Designing a minibinder for a RimJ/RimL family acetyltransferase

The target is a RimJ/RimL family protein N-acetyltransferase from Actinomycetes: MVGPFSTSRLILRTFTLGDLDDVWAYQRRPEVARFMSWSARDREQSRCSLQQMVREDGLRVEGDCLTLAVVRRDTGRVVGHVELVWRSREHRRGELGYVLDPRHQGHGYATEAATAMLRYGFETFGLHRIVARCSTRNTASAQLMERLGMRREAHFRECAFGKGEWRDEYVYALLHAEWTRTAHRRGG

The starting binder has 63 residues: MFYMDDMEREARRFVRFFRREYGFDEERALRDFRFQFGINFDPSNPEFREILRMLRRIYRELQ

Predicted starting complex, target first:
Amino acid sequence: MVGPFSTSRLILRTFTLGDLDDVWAYQRRPEVARFMSWSARDREQSRCSLQQMVREDGLRVEGDCLTLAVVRRDTGRVVGHVELVWRSREHRRGELGYVLDPRHQGHGYATEAATAMLRYGFETFGLHRIVARCSTRNTASAQLMERLGMRREAHFRECAFGKGEWRDEYVYALLHAEWTRTAHRRGG
Amino acid sequence: MFYMDDMEREARRFVRFFRREYGFDEERALRDFRFQFGINFDPSNPEFREILRMLRRIYRELQ
Repeated sequence: MVGPFSTSRLILRTFTLGDLDDVWAYQRRPEVARFMSWSARDREQSRCSLQQMVREDGLRVEGDCLTLAVVRRDTGRVVGHVELVWRSREHRRGELGYVLDPRHQGHGYATEAATAMLRYGFETFGLHRIVARCSTRNTASAQLMERLGMRREAHFRECAFGKGEWRDEYVYALLHAEWTRTAHRRGG
Repeated sequence: MFYMDDMEREARRFVRFFRREYGFDEERALRDFRFQFGINFDPSNPEFREILRMLRRIYRELQ
């Protein structure tokens, strides 16, 4: 079981079934689901999602996903999650994802949580390269990836069909060596 | 602050979880996936049939 990790304002920990109300509070929002493969969820759909996330507590074999609740230290509330997928054992590649409750945006929590997961992925788990993807229309996510020091490596045109339309995707990447060069400045 | 997920990527992640948690039960896996992702179950819908085909393929591959 991975974690918990502490940051200046957050705790990143594995989910428990007791997190349902907090999880549903953000998964029920249409704006959260906008760029996802799922629609805004009712409480039972969130319970199903949470049952899955509770089991995503470590990276044991290639293809595993590690999913951590983003908890505000000052309130004890879950405000989103971050995830790391082990994409390749041979080439030590991972993929970063995150979701933040829009009611908690604008405080740098997503950056802080994603930074902690990148630290785990590079410094503890030993990945060589971590990527992140977003719709080109998700400018907030693209800006976040740039704030994390990730480089945009690709713009895939009409690479995914969903919710009745073709969508473009950006791919961002960060190498362990690039992470190491900037780790002294971040602190957290 | 959201990122776009890929339906195939999410399906693989779900199937991994489901097989580990509940073992071999393909029919239940298909039903539970549809519920979690809010997929309208209409057998006449070509997009639904493609999603089912993908899930069955993935379910059989991930062993």

The binder begins with a loop, followed by three helices. Its first helix lies across a charged stretch of the target that includes Arg55, Glu56, Glu83 and Glu95. Its second meets the target loop around Ser37 and the helix carrying Cys48. Nothing here is measured: every structure and every verdict on binding comes from computation.

1. We begin with Asp6→Gln/Gln36→Met, which ranks far lower than the starting design and is dropped. Binder Asp6 has no steady partner, but Gln36 lies against target Cys48 and Ser49 and hydrogen-bonds to Gln52. Methionine lacks the amide for that bond. The variant has no reliable modelled placement, however, and we cannot divide the blame from this pair alone.

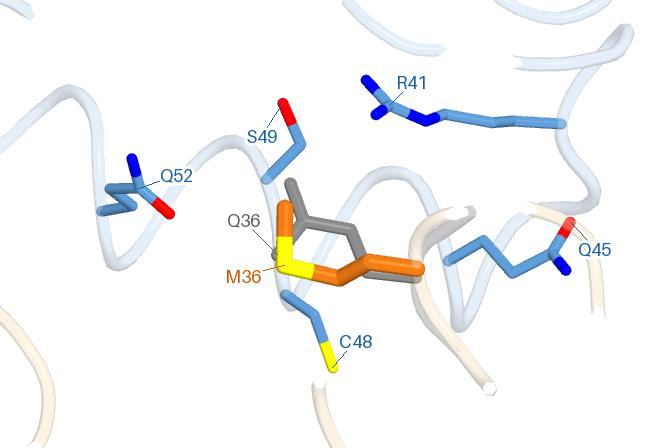
Gln36→Met near target Arg41, Cys48, Ser49 and Gln52, with the old side chain gray, the new one orange and target residues blue. Throughout, dashed lines are the polar contacts of just the one model drawn; the text counts only contacts that most of the models share.

2. Glu10→Asp/Arg19→Lys ranks higher and becomes the running best. In the binder's first helix, Glu10 sits near target Glu83, like charge against like. The shorter aspartate hydrogen-bonds to target Ser37 instead, while position 19 has no lasting contact either way. Exchanging repulsion for a hydrogen bond is a plausible explanation, though neither mutation is tried separately.

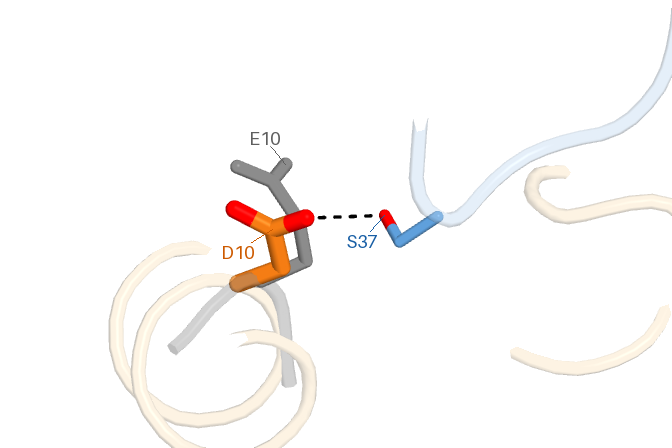
Glu10→Asp beside target Ser37.

3. Asp6→Gln, now alone, ranks higher and joins the running best. In the design it replaces, Asp6 pairs with target Arg133 but also sits near Glu169. Neutral glutamine leaves both and rests on target Met36. The binder shifts, its Tyr3 reaching target Phe156 and Cys159, and its Arg9 pairing with Glu169. Giving up one salt bridge apparently allows a better overall fit.

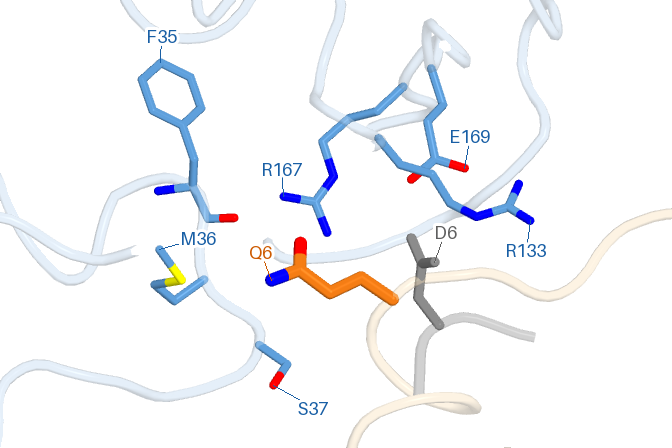
Asp6→Gln among target Met36, Ser37, Arg133 and Glu169.

4. With Gln36→Met, the design ranks lower, so glutamine stays. At the end of the binder's second helix, methionine preserves the packing against target Cys48 and Ser49 and the backbone bond to Arg41. What disappears is the side chain's hydrogen bonding to Arg41 and Gln52. This suggests that the site needs a polar tip as well as bulk.

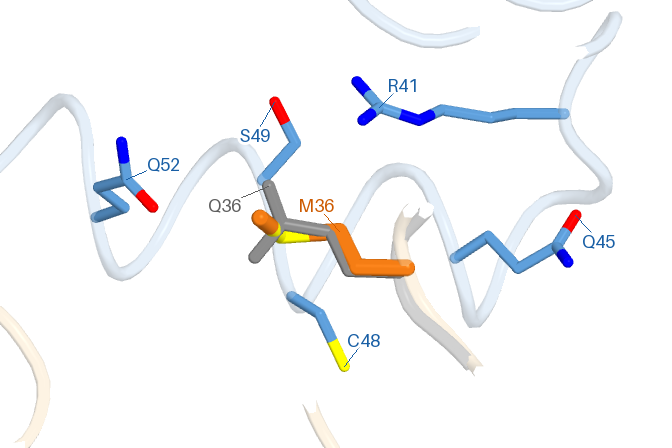
Gln36→Met with target Arg41, Gln45, Cys48, Ser49 and Gln52.

5. Tyr3→Glu ranks far lower and is set aside. From the binder's opening loop, tyrosine lies against target Phe156, Cys159 and Glu169, and hydrogen-bonds to that glutamate. The mutation removes the ring and would put a negative charge beside another. Either could explain why the variant finds no convincing pose.

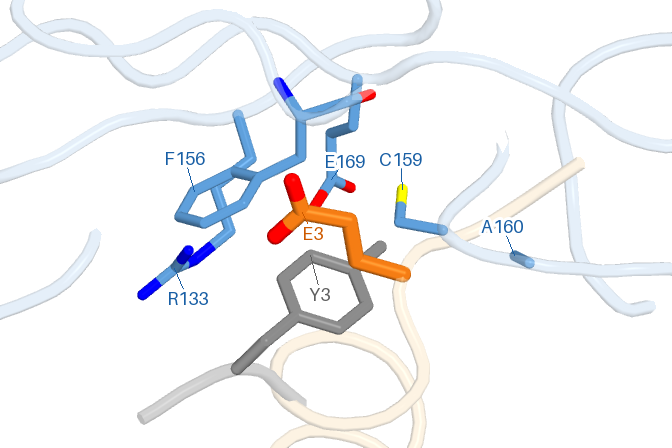
Tyr3→Glu, laid onto the earlier pose, near target Phe156, Cys159 and Glu169.

6. Next comes Tyr22→Leu/Phe37→Met, ranking far lower and going no further. Binder position 22 has no steady target partner, and Met37 keeps the phenylalanine's contacts with target Ser37, Trp38 and Ser39. Yet the binder moves, and its Tyr3 leaves target Phe156 and Cys159. Removing two rings may disturb the binder's own packing, but their effects cannot be separated here.

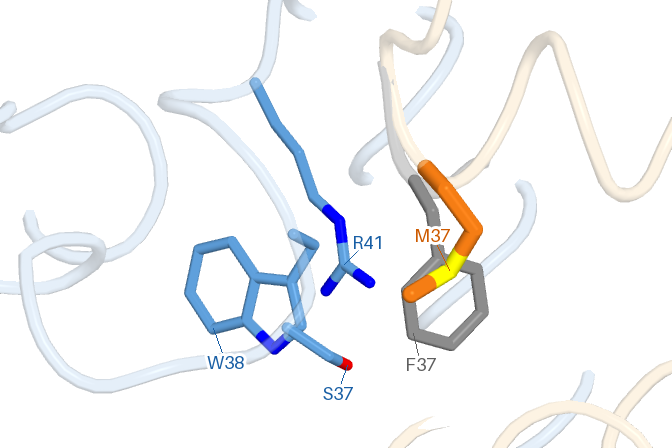
Phe37→Met beside target Ser37, Trp38 and Arg41.

7. Phe14→Ala also ranks far lower, and phenylalanine is retained. Both side chains only graze target Gln52, so the contacts do not explain the drop. A large hydrophobic residue in the binder's first helix may support the fold, with alanine leaving a cavity.

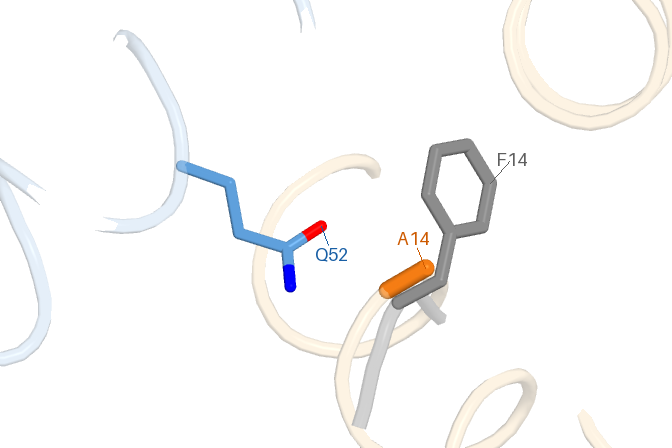
Phe14→Ala near target Gln52.

8. Glu21→Asp sends the design far lower, leaving the running best unchanged. Binder Glu21, late in the first helix, leans on target Arg55 and forms a salt bridge with it. Aspartate has the same charge but is one carbon shorter and less comfortable in a helix. The variant cannot be placed with confidence, so the cause remains uncertain.

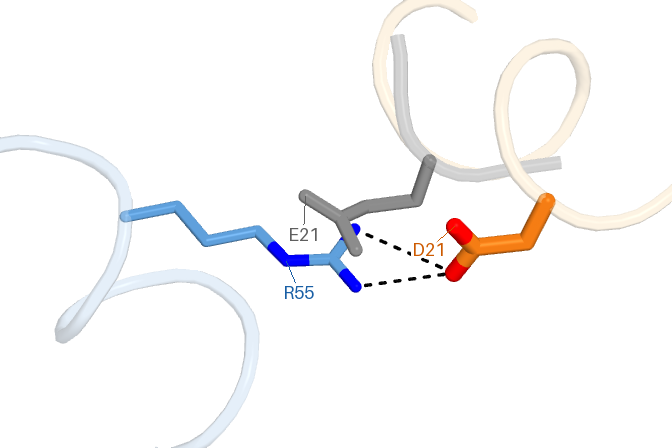
Glu21→Asp opposite target Arg55.

9. For Arg13→Lys/Phe35→Val, the ranking is far lower, and neither is kept. Binder Arg13 bridges target Glu56 and Glu83, hydrogen-bonds to Thr67 and touches Cys65. Lysine, without arginine's broad, branched tip, holds only Glu83 and Cys65. Meanwhile binder Val35 loses the ring's packing against target Glu44, Gln45 and Cys48. Both helices give something up, and either loss could matter.

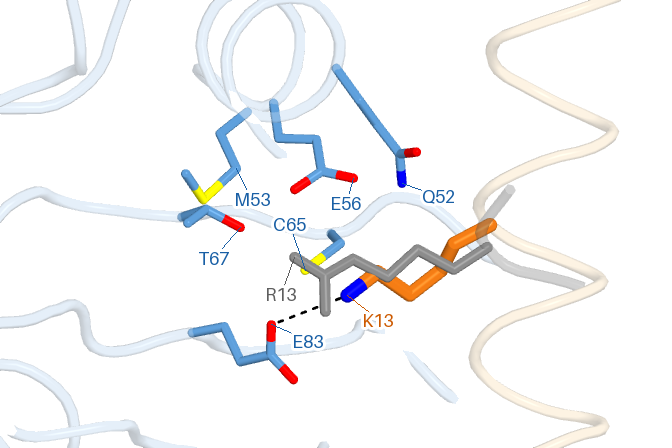
Arg13→Lys among target Glu56, Cys65, Thr67 and Glu83.

10. Arg34→Val ranks higher, and we carry it into the running best. Neither residue, in the binder's second helix, makes a steady target contact. The benefit may come from local packing or altered charge within the binder, but the interface offers no explanation.

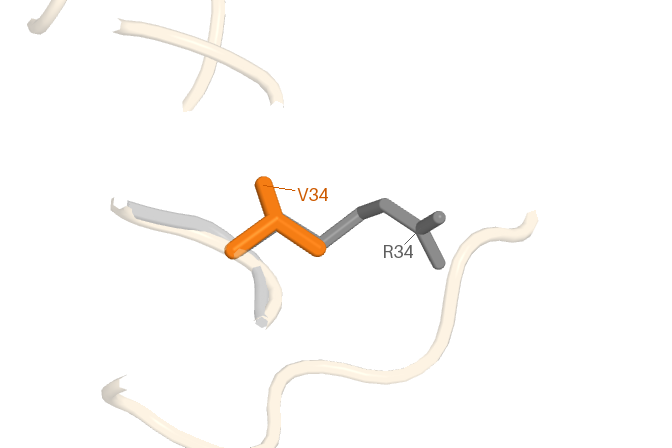
Arg34→Val, with no target residue close enough to draw.

11. Leu62→Ile ranks about level, so leucine remains. This position ends the binder's third helix, away from the target. Little change is understandable when one hydrophobic side chain replaces another of the same size there.

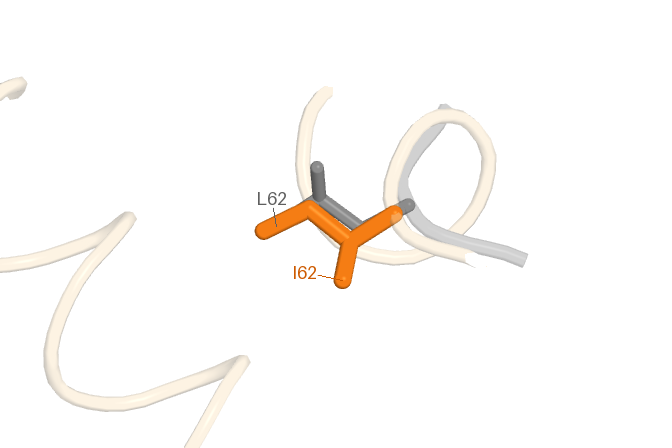
Leu62→Ile, with no target residue near enough to appear.

12. The variant Glu47→Asp ranks lower and is not adopted. Glutamate reaches from the binder's third helix to rest against target Phe161, a contact that aspartate does not maintain. Since the charge is unchanged, length probably matters here.

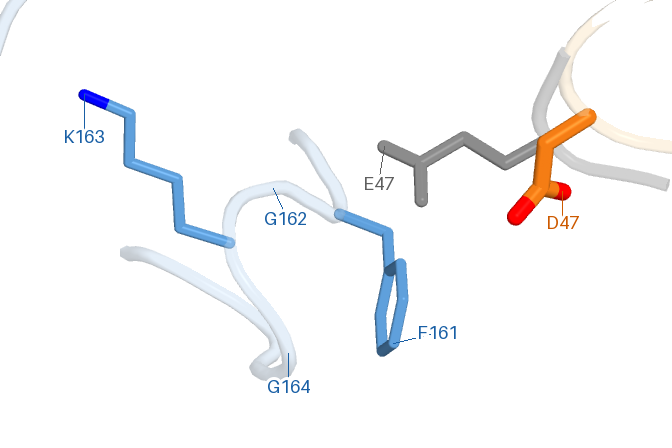
Glu47→Asp near target Phe161, Gly162 and Lys163.

13. Asp5→Ile/Arg13→Tyr falls far lower and is discarded. Asp5, in the binder's opening loop, touches target Ala160, while Arg13 engages target Glu56 and Glu83. Tyrosine cannot form those salt bridges, and no dependable pose emerges. Losing arginine is a reasonable suspect, but again it comes with a second mutation.

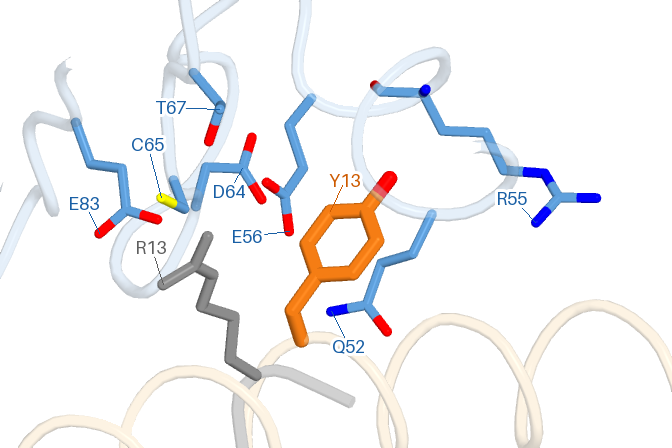
Arg13→Tyr among target Glu56, Cys65, Thr67 and Glu83.

14. Met4→Ser/Phe24→Leu ranks far lower, and the running best stands. Neither original residue, both in binder loops, holds the target steadily, and Ser4 merely brushes target Ala160. Next door, however, binder Tyr3 loses its packing on target Cys159 and its hydrogen bond to Glu169. The harm may be indirect, through the positioning of the opening loop.

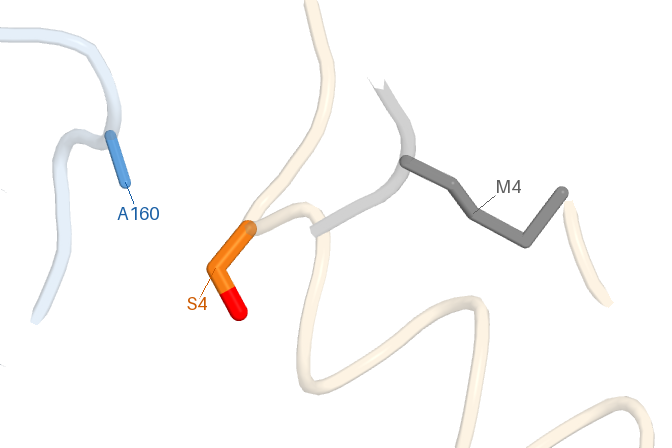
Met4→Ser near target Ala160, with the old binder laid onto the new pose.

15. Glu21→Asp, this time alongside Val34, again ranks far lower and is left behind. Now we have a pose, and aspartate still pairs with target Arg55. Farther off, binder Tyr3 picks up target Arg167 but loses Cys159 and its bond to Glu169. The shorter side chain may alter how the helix sits, so preserving a salt bridge does not guarantee the same fit.

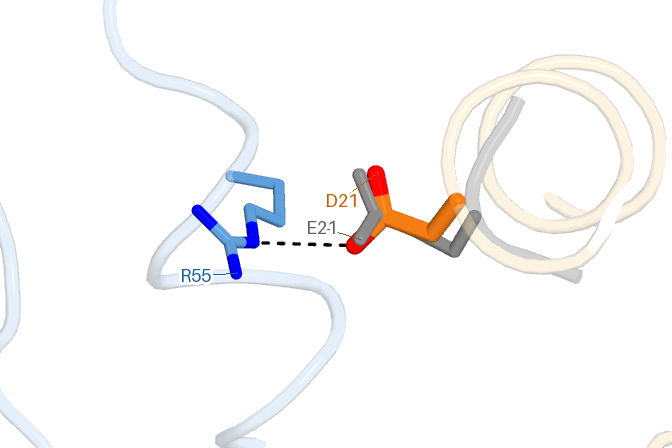
Glu21→Asp beside target Arg55.

16. With Arg9→Glu/Phe14→Pro, the ranking drops far lower, and both are rejected. Binder Arg9 pairs with target Glu95 and Glu169, despite the nearby Arg87 and Arg133. Glutamate would turn those attractions into repulsions, while proline removes the ring at 14 and tends to break helices. Either might account for the lack of a credible pose.

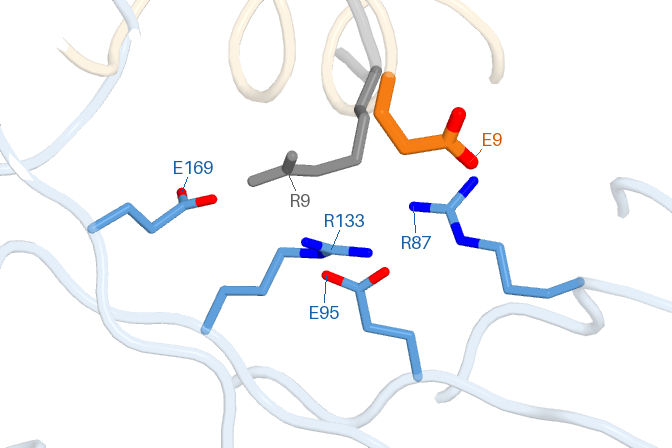
Arg9→Glu, laid onto the earlier pose, among target Arg87, Glu95, Arg133 and Glu169.

17. Phe37→Met by itself ranks lower, so we keep the ring. Methionine still touches target Ser37 and Trp38, and the backbone bond to Ser39 survives. With the same partners, the difference may lie in how well a rigid, flat side chain fits against them.

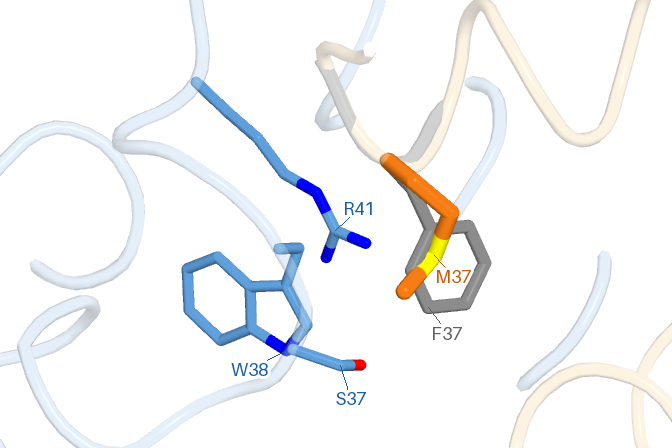
Phe37→Met next to target Ser37, Trp38 and Arg41.

18. Phe37→Met/Leu52→Arg ranks about the same as the running best and does not replace it. Met37 keeps the usual partners, and position 52, in the binder's third helix, has no steady ones. Binder Gln36 loses target Cys48, and binder Glu47 loses target Phe161. Compared with the previous variant, Arg52 seems to offset the methionine's cost, for reasons the contacts do not reveal.

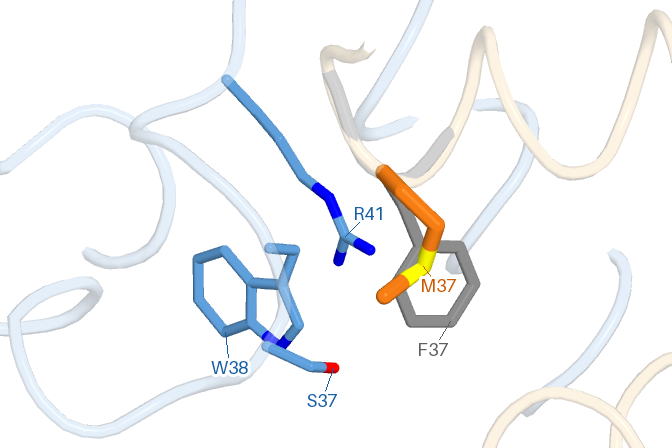
Phe37→Met with target Ser37, Trp38 and Arg41.

The best design overall is variant 10, carrying Asp6→Gln/Glu10→Asp/Arg19→Lys/Arg34→Val. It ranks far higher than the start, with a confidently predicted interface.

Its sequence is: MFYMDQMERDARRFVRFFKREYGFDEERALRDFVFQFGINFDPSNPEFREILRMLRRIYRELQ

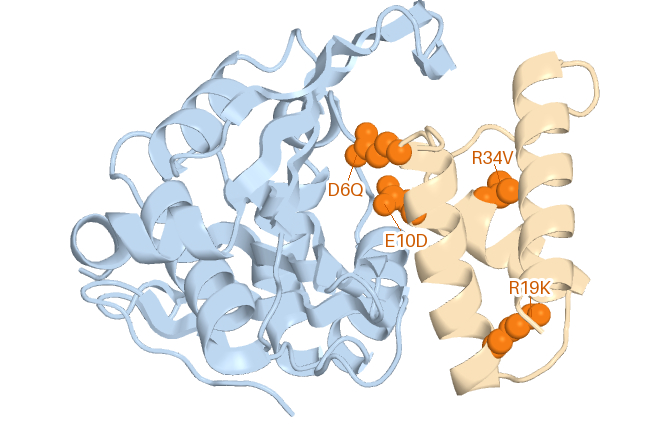
The final complex, with the target pale blue, the binder pale orange and side chains that differ from the start as orange spheres.

So what does this target want? Along the binder's first helix, the predictions favor arginines at 9 and 13 facing the target's glutamates, and the full length of Glu21 opposite target Arg55. They prefer neutral Gln6 against target Met36, and a short Asp10 bonding to target Ser37. The evidence for positions 9, 10 and 13 comes from paired mutations and is less certain.

Around that helix, they favor Tyr3 against target Phe156 and Cys159, Phe37 against target Trp38, and probably Phe35 against the target helix at Cys48. Binder position 36 suits a hydrogen-bonding amide, and position 47 a side chain long enough to reach target Phe161. Off the interface, valine is preferred to arginine at 34.

The predictions argue against acidic binder residues beside target Glu169 or Glu83, against shortening Glu21 or Glu47, and against stripping the ring from Phe14, even though it scarcely meets the target.